Scientist: The target is a bacterial homocysteine S-methyltransferase: MDFTRTFKASKLIFTEGAVVERLRREYKVQLDQHIVHSGLVYDQQGKLILRGIYKQYIDIVRKSNIPMMIFTPTRRSNPEQIAQAGLIGTDVNGDCARLLMDIRSEYGEYSKRIFIGGLMGCKGDAYNAEEALSSEEALSFHQEQANALADAGVDFLCGTTLPAMTEAIGLAQAMARTGKPYILSFVIRANGTLLDGNSLHKTISKIDEITSPQPLFYMTNCIHPSILLKAIGNHENFTNAVKQRLKGIQANTSSKSPEELDGVAQLISEDVVTLINEMGELHNHHQIKVLGGCCGTDERHIQGLVKLLTTD

The starting minibinder is: MDEAAFDAYQDELVREFGLTPEQEAQFRRYAARFLARSRSPRYGPDYDYLRKTLRRAARFTADFLR

Here is the predicted structure of the unmutated complex.
């Protein structure tokens, strides 16, 4: 099935939850210093653990028959990091994509509803916007990884955890050149800006103006849904462009730190009701149709999303 | 929106879905956040939407273990 057509026709799409963060939190695996969990495709036990996490999410979403997005474990697998990992000449991005294709092939008719995104991130620290590449540097730097993922046959490309507009532009241009549909996902503050200070509205509008083809849609990730609710409530982002172009979230659980002002010293179980229902508000009231998890999430959060959004 | 009316409706939902004290605390925490946002221009005074959202949250809380 064509991902672009499925996205446009669907009212609801689920994504996976956390992958790399669960590997660190829940399993005794060595993650490569440079390519992180991409390296697990070359370790027999690590590969089985990685497969298990993906299958856990797919098994949950499969019960709903709703389309699902899963992402290659390649956020850090640019040529520089591959070389530093000692893997020059190895098709790390392609091997990660093939792992997910092998997993998808196990799901019979449901495999037609599983879409594989080639995942990319910014070059530097996603939480330091001063490290962001210029648009020209980003286009040059990211083109090779975008090509490798596209050549491996992923259904779409995704730039994730993007803190700054300039690097997002160059990354978008690299992805557009591949001919694959592509999406961009930002980390944002509650005040409605990326970490570089540009509003979500400005960033989306600028990228849509200067890219051809445009991103299929935009997302946010690694933020709590309450952050996104506040961000899109800001008058600068309360626009038709944001409403029409922002279509997804992969939520963090991080806003439930032990010392939140509302007096909730919440354990994960106490916060799941608020998290899932605020995701439901984004879906039901703000036209967000791609929903899944980021840091702190696991299969319980994906199960909660499926239950809330597919039960009347 | 009359806050007393929505407090009473929350009480009805807690009874209807048989929420335990722990479930009730989680539900009311969400409800408070939702109702505070509902004073914004974007939510407006759509009474049916507010009640449906609270009911969905209560049902989810009852059905979702933990």
């Amino acid at each position: 099935m064509d991902f672009t057509r499925t996205f446009k026709a669907s009212k609801l799409i689920f994504t996976e939850g956390a992958v790399v963060e669960r590997l660190r939190r829940e399993y005794k695996v060595q993650l490569d210093q440079h390519i992180v969990h991409s390296g697990l495709v070359y370790d027999q036990q690590g590969k089985l653990i990685l497969r298990g996490i993906y299958k856990q999410y797919i098994d949950i979403v499969r019960k709903s028959n709703i389309p699902m997005m899963i992402f290659t474990p390649t956020r850090r697998s640019n040529p520089e990091q591959i070389a530093q990992a000692g893997l020059i000449g190895t098709d790390v991005n392609g091997d990660c994509a093939r792992l997910l294709m092998d997993i998808r092939s196990e799901y019979g008719e449901y495999s037609k509803r599983i879409f594989i995104g080639g995942l990319m991130g910014c070059k530097g620290d996603a939480y330091n916007a001063e490290e962001a590449l210029s648009s020209e540097e980003a286009l040059s730097f990211h083109q090779e990884q975008a090509n490798a993922l596209a050549d491996a046959g992923v259904d779409f490309l995704c730039g994730t955890t993007l803190p700054a507009m300039t690097e997002a532009i160059g990354l978008a241009q690299a992805m557009a050149r591949t001919g694959k549909p592509y999406i961009l996902s930002f980390v944002i503050r509650a005040n409605g800006t990326l970490l570089d200070g540009n509003s979500l509205h400005k960033t989306i509008s600028k990228i849509d103006e200067i890219t051809s083809p445009q991103p299929l849609f935009y997302m946010t990730n690694c933020i709590h849904p309450s952050i996104l609710l506040k961000a899109i409530g800001n008058h600068e982002n309360f626009t038709n462009a944001v409403k029409q172009r922002l279509k997804g979230i992969q939520a963090n659980t991080s806003s439930k730190s032990p010392e939140e002002l509302d007096g909730v010293a919440q354990l994960i179980s106490e916060d799941v009701v608020t998290l899932i229902n605020e995701m439901g508000e984004l879906h039901n009231h703000h036209q967000i149709k791609v929903l899944g998890g980021c840091c702190g999430t696991d299969e319980r959060h994906i199960q909660g999303l499926v239950k809330l959004l597919t039960t009347d | 929106m009359d806050e007393a009316a929505f407090d009473a409706y929350q009480d009805e939902l807690v009874r209807e879905f048989g929420l335990t004290p722990e479930q009730e605390a989680q539900f009311r925490r969400y409800a408070a956040r939702f109702l505070a946002r509902s004073r914004s221009p974007r939510y407006g005074p759509d009474y049916d939407y507010l009640r449906k959202t609270l009911r969905r949250a209560a049902r989810f809380t009852a059905d979702f273990l933990r």

How does it sit?

Colleague: All structures and binding effects here are predictions, not experimental findings. Binder residues run to 66; those above 200 are the target's. On binder helix 2, Tyr30, Arg33 and Arg37 engage the acidic pair Glu278 and Glu281. The following loop reaches Phe238, His285 and His286. On helix 3, Phe60 and Phe64 cover a hydrophobic patch formed by Val272, Ile276, Gly304 and Leu308.

Scientist: The first trial is Tyr49→Leu/Arg56→Phe/Arg59→Gln. Tyr49 touches His285, Arg56 touches Leu308, and Arg59 grazes Asp312. Is the prediction better, worse or a tie?

Colleague: Far worse, so the start remains the reference, the best design so far, on which each trial builds. The binder sits differently, with Leu49 against Gly280, Glu281 and Leu308, and Phe56 on the hydrophobic patch, possibly competing with the existing phenylalanines.

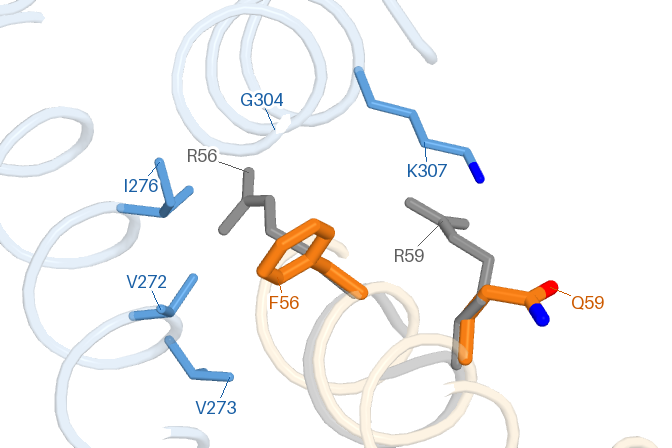
Arg56→Phe/Arg59→Gln overlaid near target Val272, Ile276 and Lys307, with old side chains gray, new ones orange and target residues blue. In every panel, a dashed line is a polar contact in that particular model; a bond that most other predictions lack is treated as absent in the text.

Scientist: Phe34 rests on Glu281, and Tyr43 hydrogen-bonds to Glu281 and His286. With Phe34→Tyr/Tyr43→Lys, would binding stay the same?

Colleague: No, it is predicted to decrease. Tyr34 adds contact with His285, but Lys43 finds no steady partner and Arg42 loses several contacts, suggesting a loosened loop.

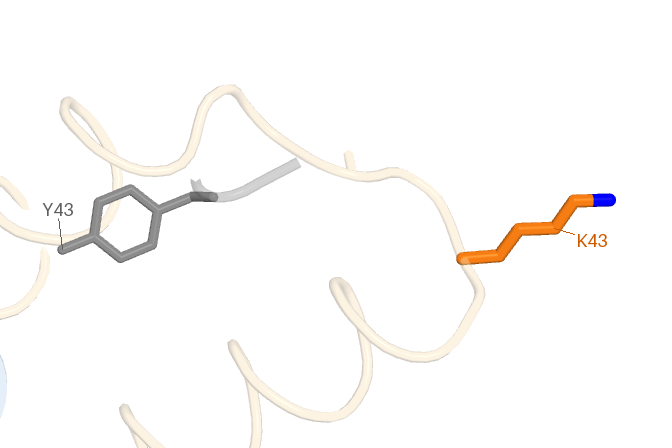
Tyr43→Lys, with the old binder laid onto the new pose.

Scientist: Gln26 touches Val273, and Tyr49 lies against His285. Does Gln26→Ala/Tyr49→Trp diminish predicted binding?

Colleague: No, it enhances it, and this becomes the reference. Both positions keep their partners. The broader indole may cover His285 better, or alanine may favor the helix; neither substitution is isolated.

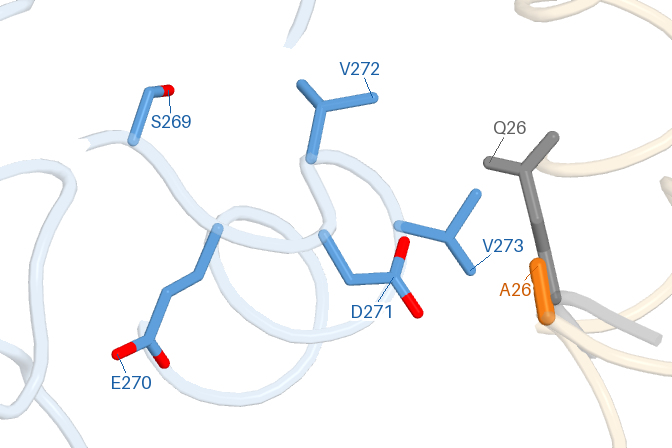
Gln26→Ala beside target Ser269 through Val273.

Scientist: Loop residue Ser40 has no steady contact, Ala57 grazes Asn277, and Asp63 touches Lys307. What is expected of Ser40→Asp/Ala57→Ser/Asp63→Glu?

Colleague: Enhanced binding is expected, and all three carry forward. Ser57 hydrogen-bonds to Asn277, Glu63 stays on Lys307, and Asp40 remains unengaged. The new bond and extra packing by Phe60 and Phe64 may outweigh the loss of Tyr43's hydrogen bonds.

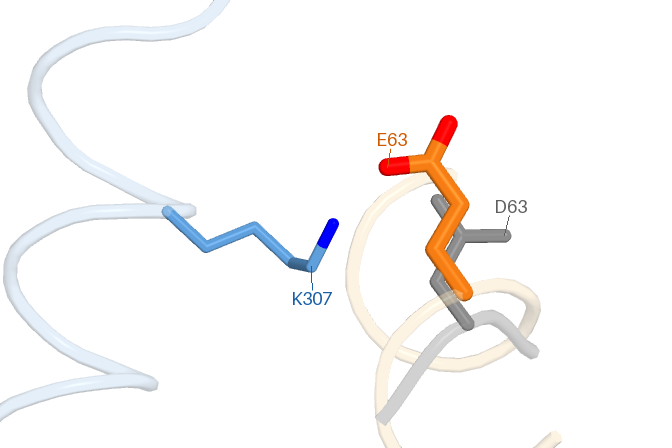
Asp63→Glu beside target Lys307.

Scientist: Phe34→His/Phe60→Tyr changes the rings on Glu281 and the hydrophobic patch. Better, worse or a tie?

Colleague: Far worse in the prediction, with no reliable placement of the binder. Burying a hydroxyl at 60 could be costly, but there are no dependable contacts to judge by.

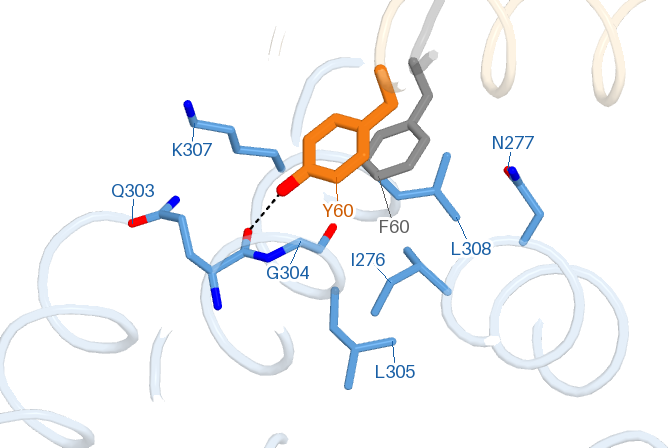
Phe60→Tyr near target Ile276, Gly304 and Leu308.

Scientist: In the loop, Arg42 touches Phe238 and hydrogen-bonds to Gly233's backbone, while Pro45 has no steady partner. Would Arg42→Leu/Pro45→Ala leave binding unchanged?

Colleague: No, predicted binding increases, making this the reference. Leu42 offers Phe238 a nonpolar partner, Ala45 brushes His285, and Tyr43 gains a hydrogen bond to Glu281 and a backbone one to His285. Removing proline may let the loop settle, though either substitution could be responsible.

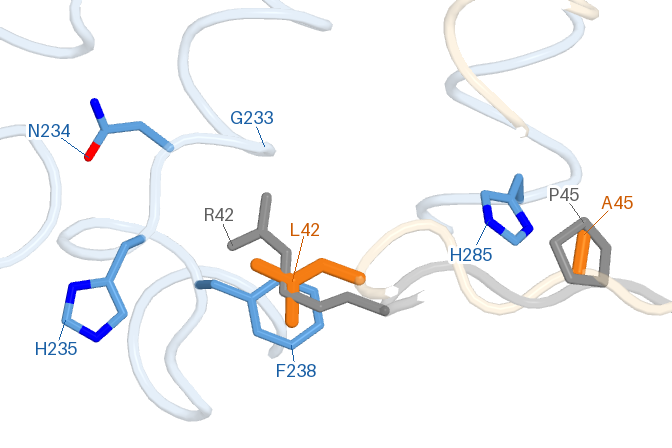
Arg42→Leu/Pro45→Ala near target Gly233, Phe238 and His285.

Scientist: Arg59 grazes Asp312, and Leu65 rests on Val273. Is modelled binding diminished by Arg59→Glu/Leu65→Ala?

Colleague: Yes, greatly. Ala65 hardly reaches Val273, Glu59 only brushes Lys307, and the binder shifts, losing Ser57's hydrogen bond. Leucine's bulk may help hold this helix end in place.

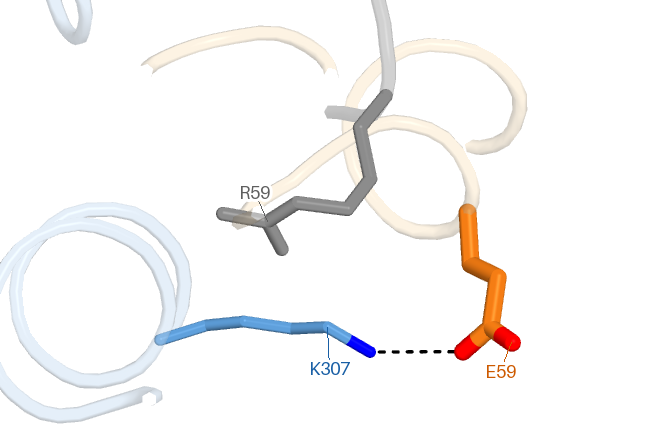
Arg59→Glu overlaid beside target Lys307.

Scientist: Phe34 meets Glu281, and Tyr43 bonds to Glu281 and His285. What should Phe34→Trp/Tyr43→Ala do?

Colleague: It is expected to weaken binding sharply. Trp34 just skims Glu281, and Ala43 has no lasting contact. A new hydrogen bond from Trp49 to His285 apparently cannot compensate.

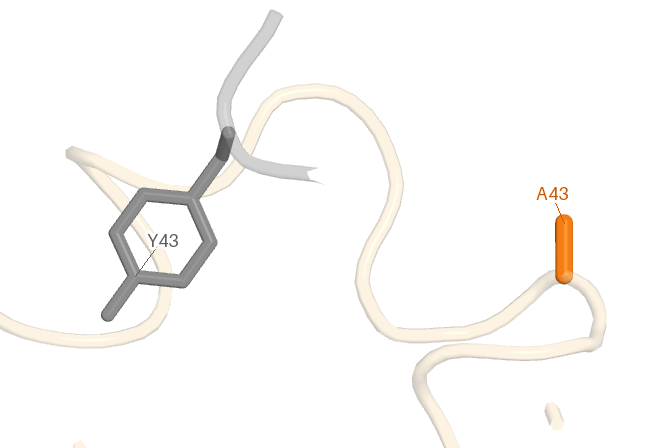
Tyr43→Ala, with the old binder laid onto the new pose.

Scientist: Tyr30 hydrogen-bonds to Glu281, and Arg33 forms a salt bridge with Glu278. How does Tyr30→Asp/Arg33→His rate?

Colleague: Far worse by prediction, with no trustworthy bound arrangement. Adding negative charge and removing positive charge probably suits these glutamates poorly.

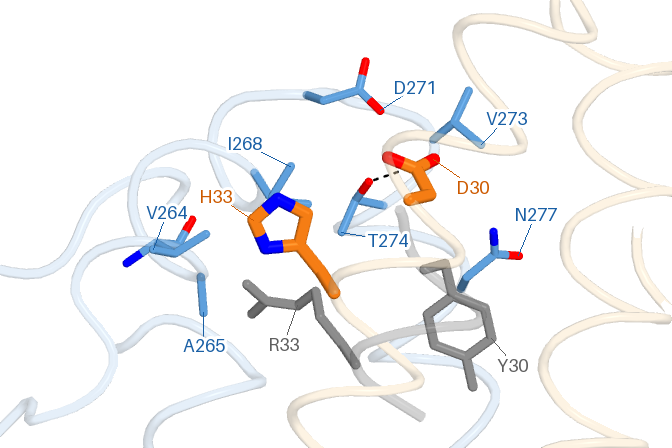
Tyr30→Asp/Arg33→His near target Asp271, Thr274 and Asn277.

Scientist: Leu42 touches Phe238, Tyr43 holds Glu281 and His285, and Phe60 covers the patch. Would binding hold steady with Leu42→Val/Tyr43→Met/Phe60→Arg?

Colleague: No, computed binding falls steeply. Val42 keeps Phe238, but Met43 loses the Glu281 bond. Arg60 leaves Ile276 and Gly304, hydrogen-bonding to Thr311 and pairing with Asp312. Those polar contacts seem a poor exchange for hydrophobic burial.

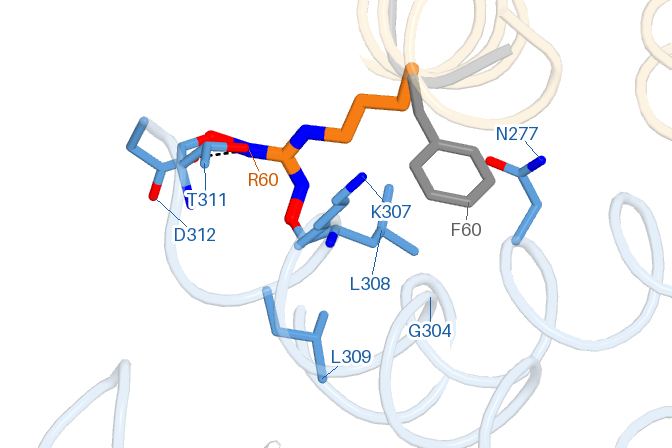
Phe60→Arg near target Leu308, Thr311 and Asp312.

Scientist: Arg37 bridges Glu278 and Glu281, and Ser57 bonds to Asn277. Does Arg37→Lys/Ser57→Ala diminish binding?

Colleague: Yes, according to the prediction. Lys37 keeps both salt bridges but no longer nestles against Glu278, and Ala57 loses the hydrogen bond. Preserving charge appears insufficient here.

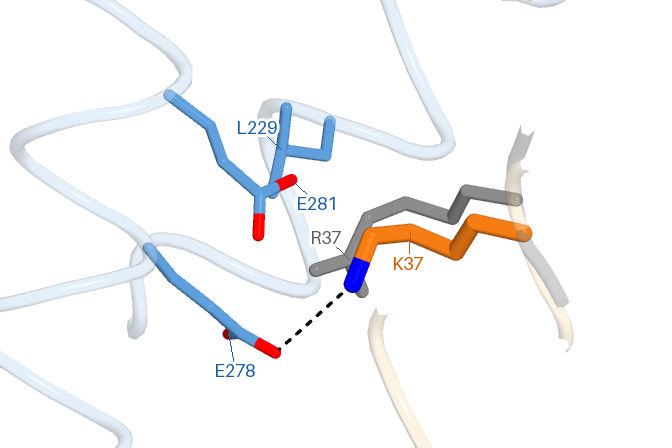
Arg37→Lys near target Leu229, Glu278 and Glu281.

Scientist: What is the expected effect of Ser57→Tyr/Thr61→Ser? Ser57 bonds to Asn277, while Thr61 brushes it and Val273.

Colleague: Much weaker binding is expected. Tyr57 spreads over Val273, Thr274 and Asn277, hydrogen-bonding to Thr274, and Ser61 skims Val273. Ala26, Arg33 and Arg37 all lose packing, so the large ring may crowd out helix 2.

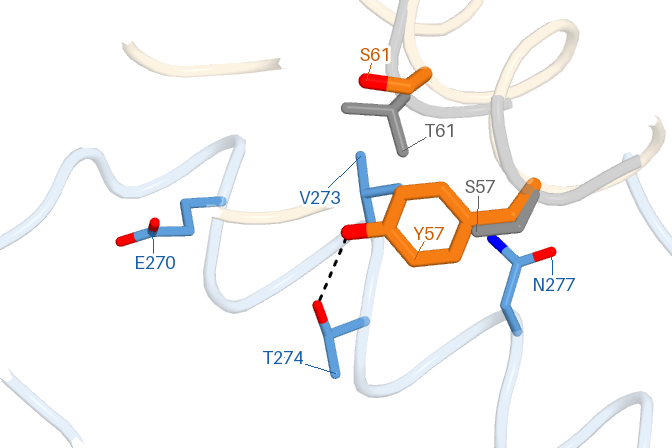
Ser57→Tyr/Thr61→Ser overlaid near target Val273, Thr274 and Asn277.

Scientist: Phe34→Gln/Tyr43→His replaces two aromatic residues contacting Glu281. Better, worse or a tie?

Colleague: Predicted far worse. The binder's placement is too uncertain for contacts to explain why.

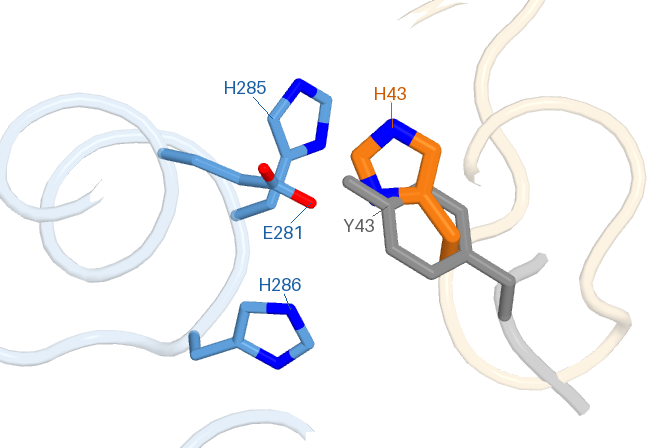
Tyr43→His near target Glu281, His285 and His286.

Scientist: Phe60 and Phe64 share Ile276 and Gly304. With Phe60→Met/Phe64→Trp, would binding remain the same?

Colleague: No, a large decrease is predicted. Met60 gains Val273 but loses Gly304 and Lys307, while Trp64 trades Ile276 for Arg300. Both are hydrophobic, so shape probably matters too.

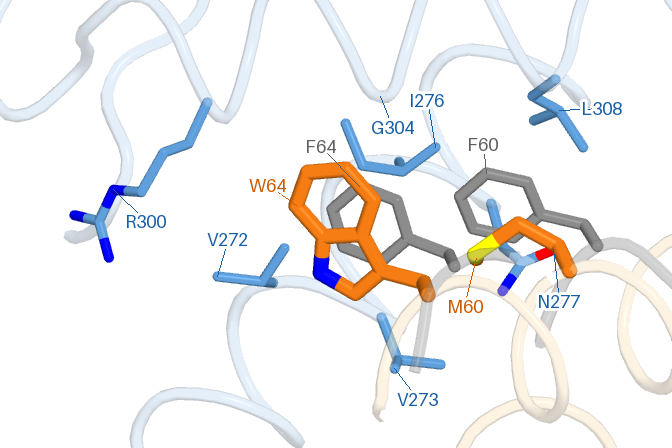
Phe60→Met/Phe64→Trp near target Ile276, Arg300, Gly304 and Leu308.

Scientist: Ala26 touches Val273, Arg37 bridges the glutamates, and Ala45 grazes His285. Is binding diminished with Ala26→Tyr/Arg37→Tyr/Ala45→Asn?

Colleague: Yes, predicted binding is far weaker, and no convincing docking emerges. Tyrosine cannot replace Arg37's salt bridges and might be too bulky at 26, but both reasons are conjecture.

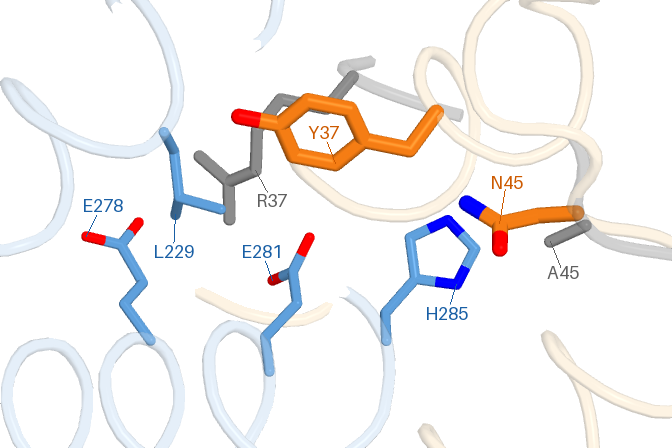
Arg37→Tyr/Ala45→Asn laid onto the earlier pose, near target Glu278, Glu281 and His285.

Scientist: Trp49 lies on Asn284 and His285, Arg59 grazes Asp312, and Phe60 spans the patch. What is expected from Trp49→Phe/Arg59→Lys/Phe60→Ile?

Colleague: A large loss of predicted binding. Phe49 keeps its partners, Lys59 bonds to Asp312's backbone, and Glu63 pairs with Lys307. However, Ile60 misses Ile276 and Gly304, which may outweigh those gains.

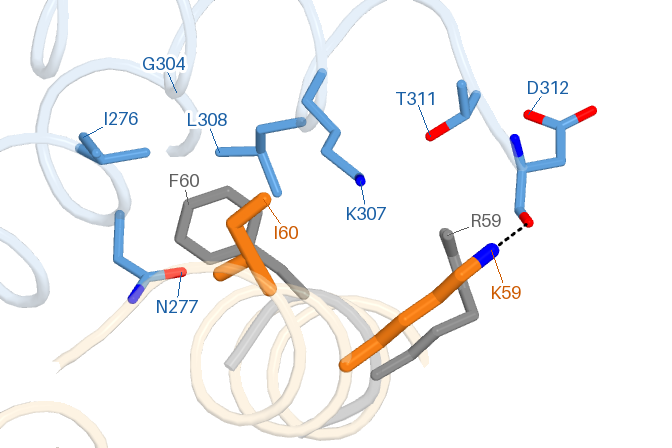
Arg59→Lys/Phe60→Ile near target Ile276, Leu308 and Asp312.

Scientist: Arg59→His/Phe60→Val also alters the residues by Asp312 and on the patch. How does it compare?

Colleague: Far worse, as modelled. His59 still grazes Asp312, but Val60 retains only Leu308. Valine is probably too short to span the patch.

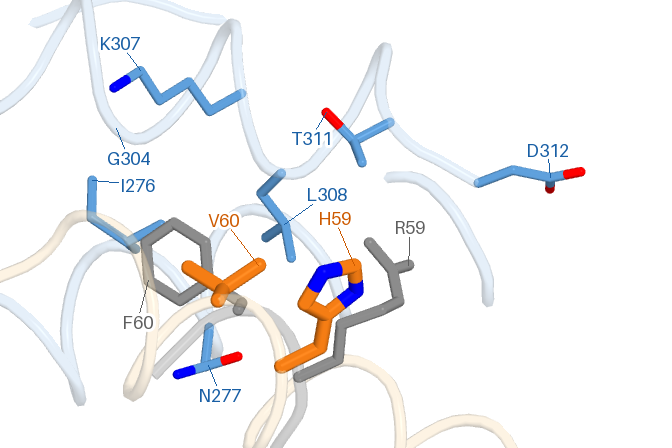
Arg59→His/Phe60→Val near target Ile276, Leu308 and Asp312.

Scientist: Which design is best overall?

Colleague: The reference carrying Gln26→Ala/Ser40→Asp/Arg42→Leu/Pro45→Ala/Tyr49→Trp/Ala57→Ser/Asp63→Glu. It has a confidently modelled interface and is predicted to bind far better than the start. Its sequence is: MDEAAFDAYQDELVREFGLTPEQEAAFRRYAARFLARSRDPLYGADYDWLRKTLRRSARFTAEFLR

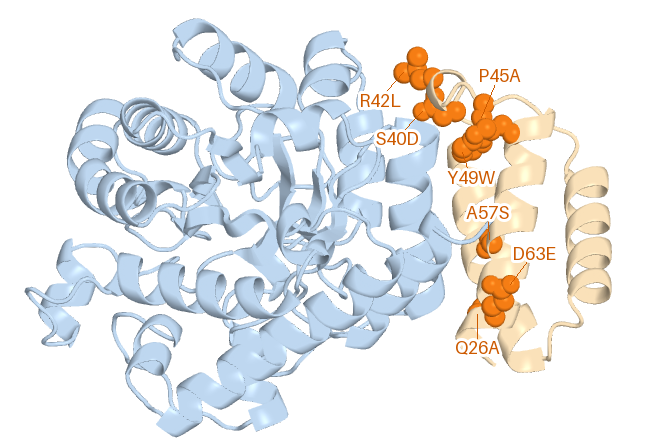
The final complex, with the target pale blue, the binder pale orange and side chains that differ from the start as orange spheres.

Scientist: What does this target want from a binder?

Colleague: The substitutions come in groups, so individual roles are inferred. Around the target's Glu278 and Glu281, the predictions favor arginines at binder positions 33 and 37, hydrogen-bonding tyrosines at 30 and 43, and phenylalanine at 34. On the hydrophobic patch they favor phenylalanines at 60 and 64, with Leu65 and a small Ala26 against nearby Val273. Leu42 suits Phe238, Trp49 suits His285, and a compact serine at 57 suits Asn277.

They disfavor acid facing the glutamates, bulk at 57, losing Tyr43, and smaller or more polar residues at 60, even when the variant gains polar contacts at the edge of the interface.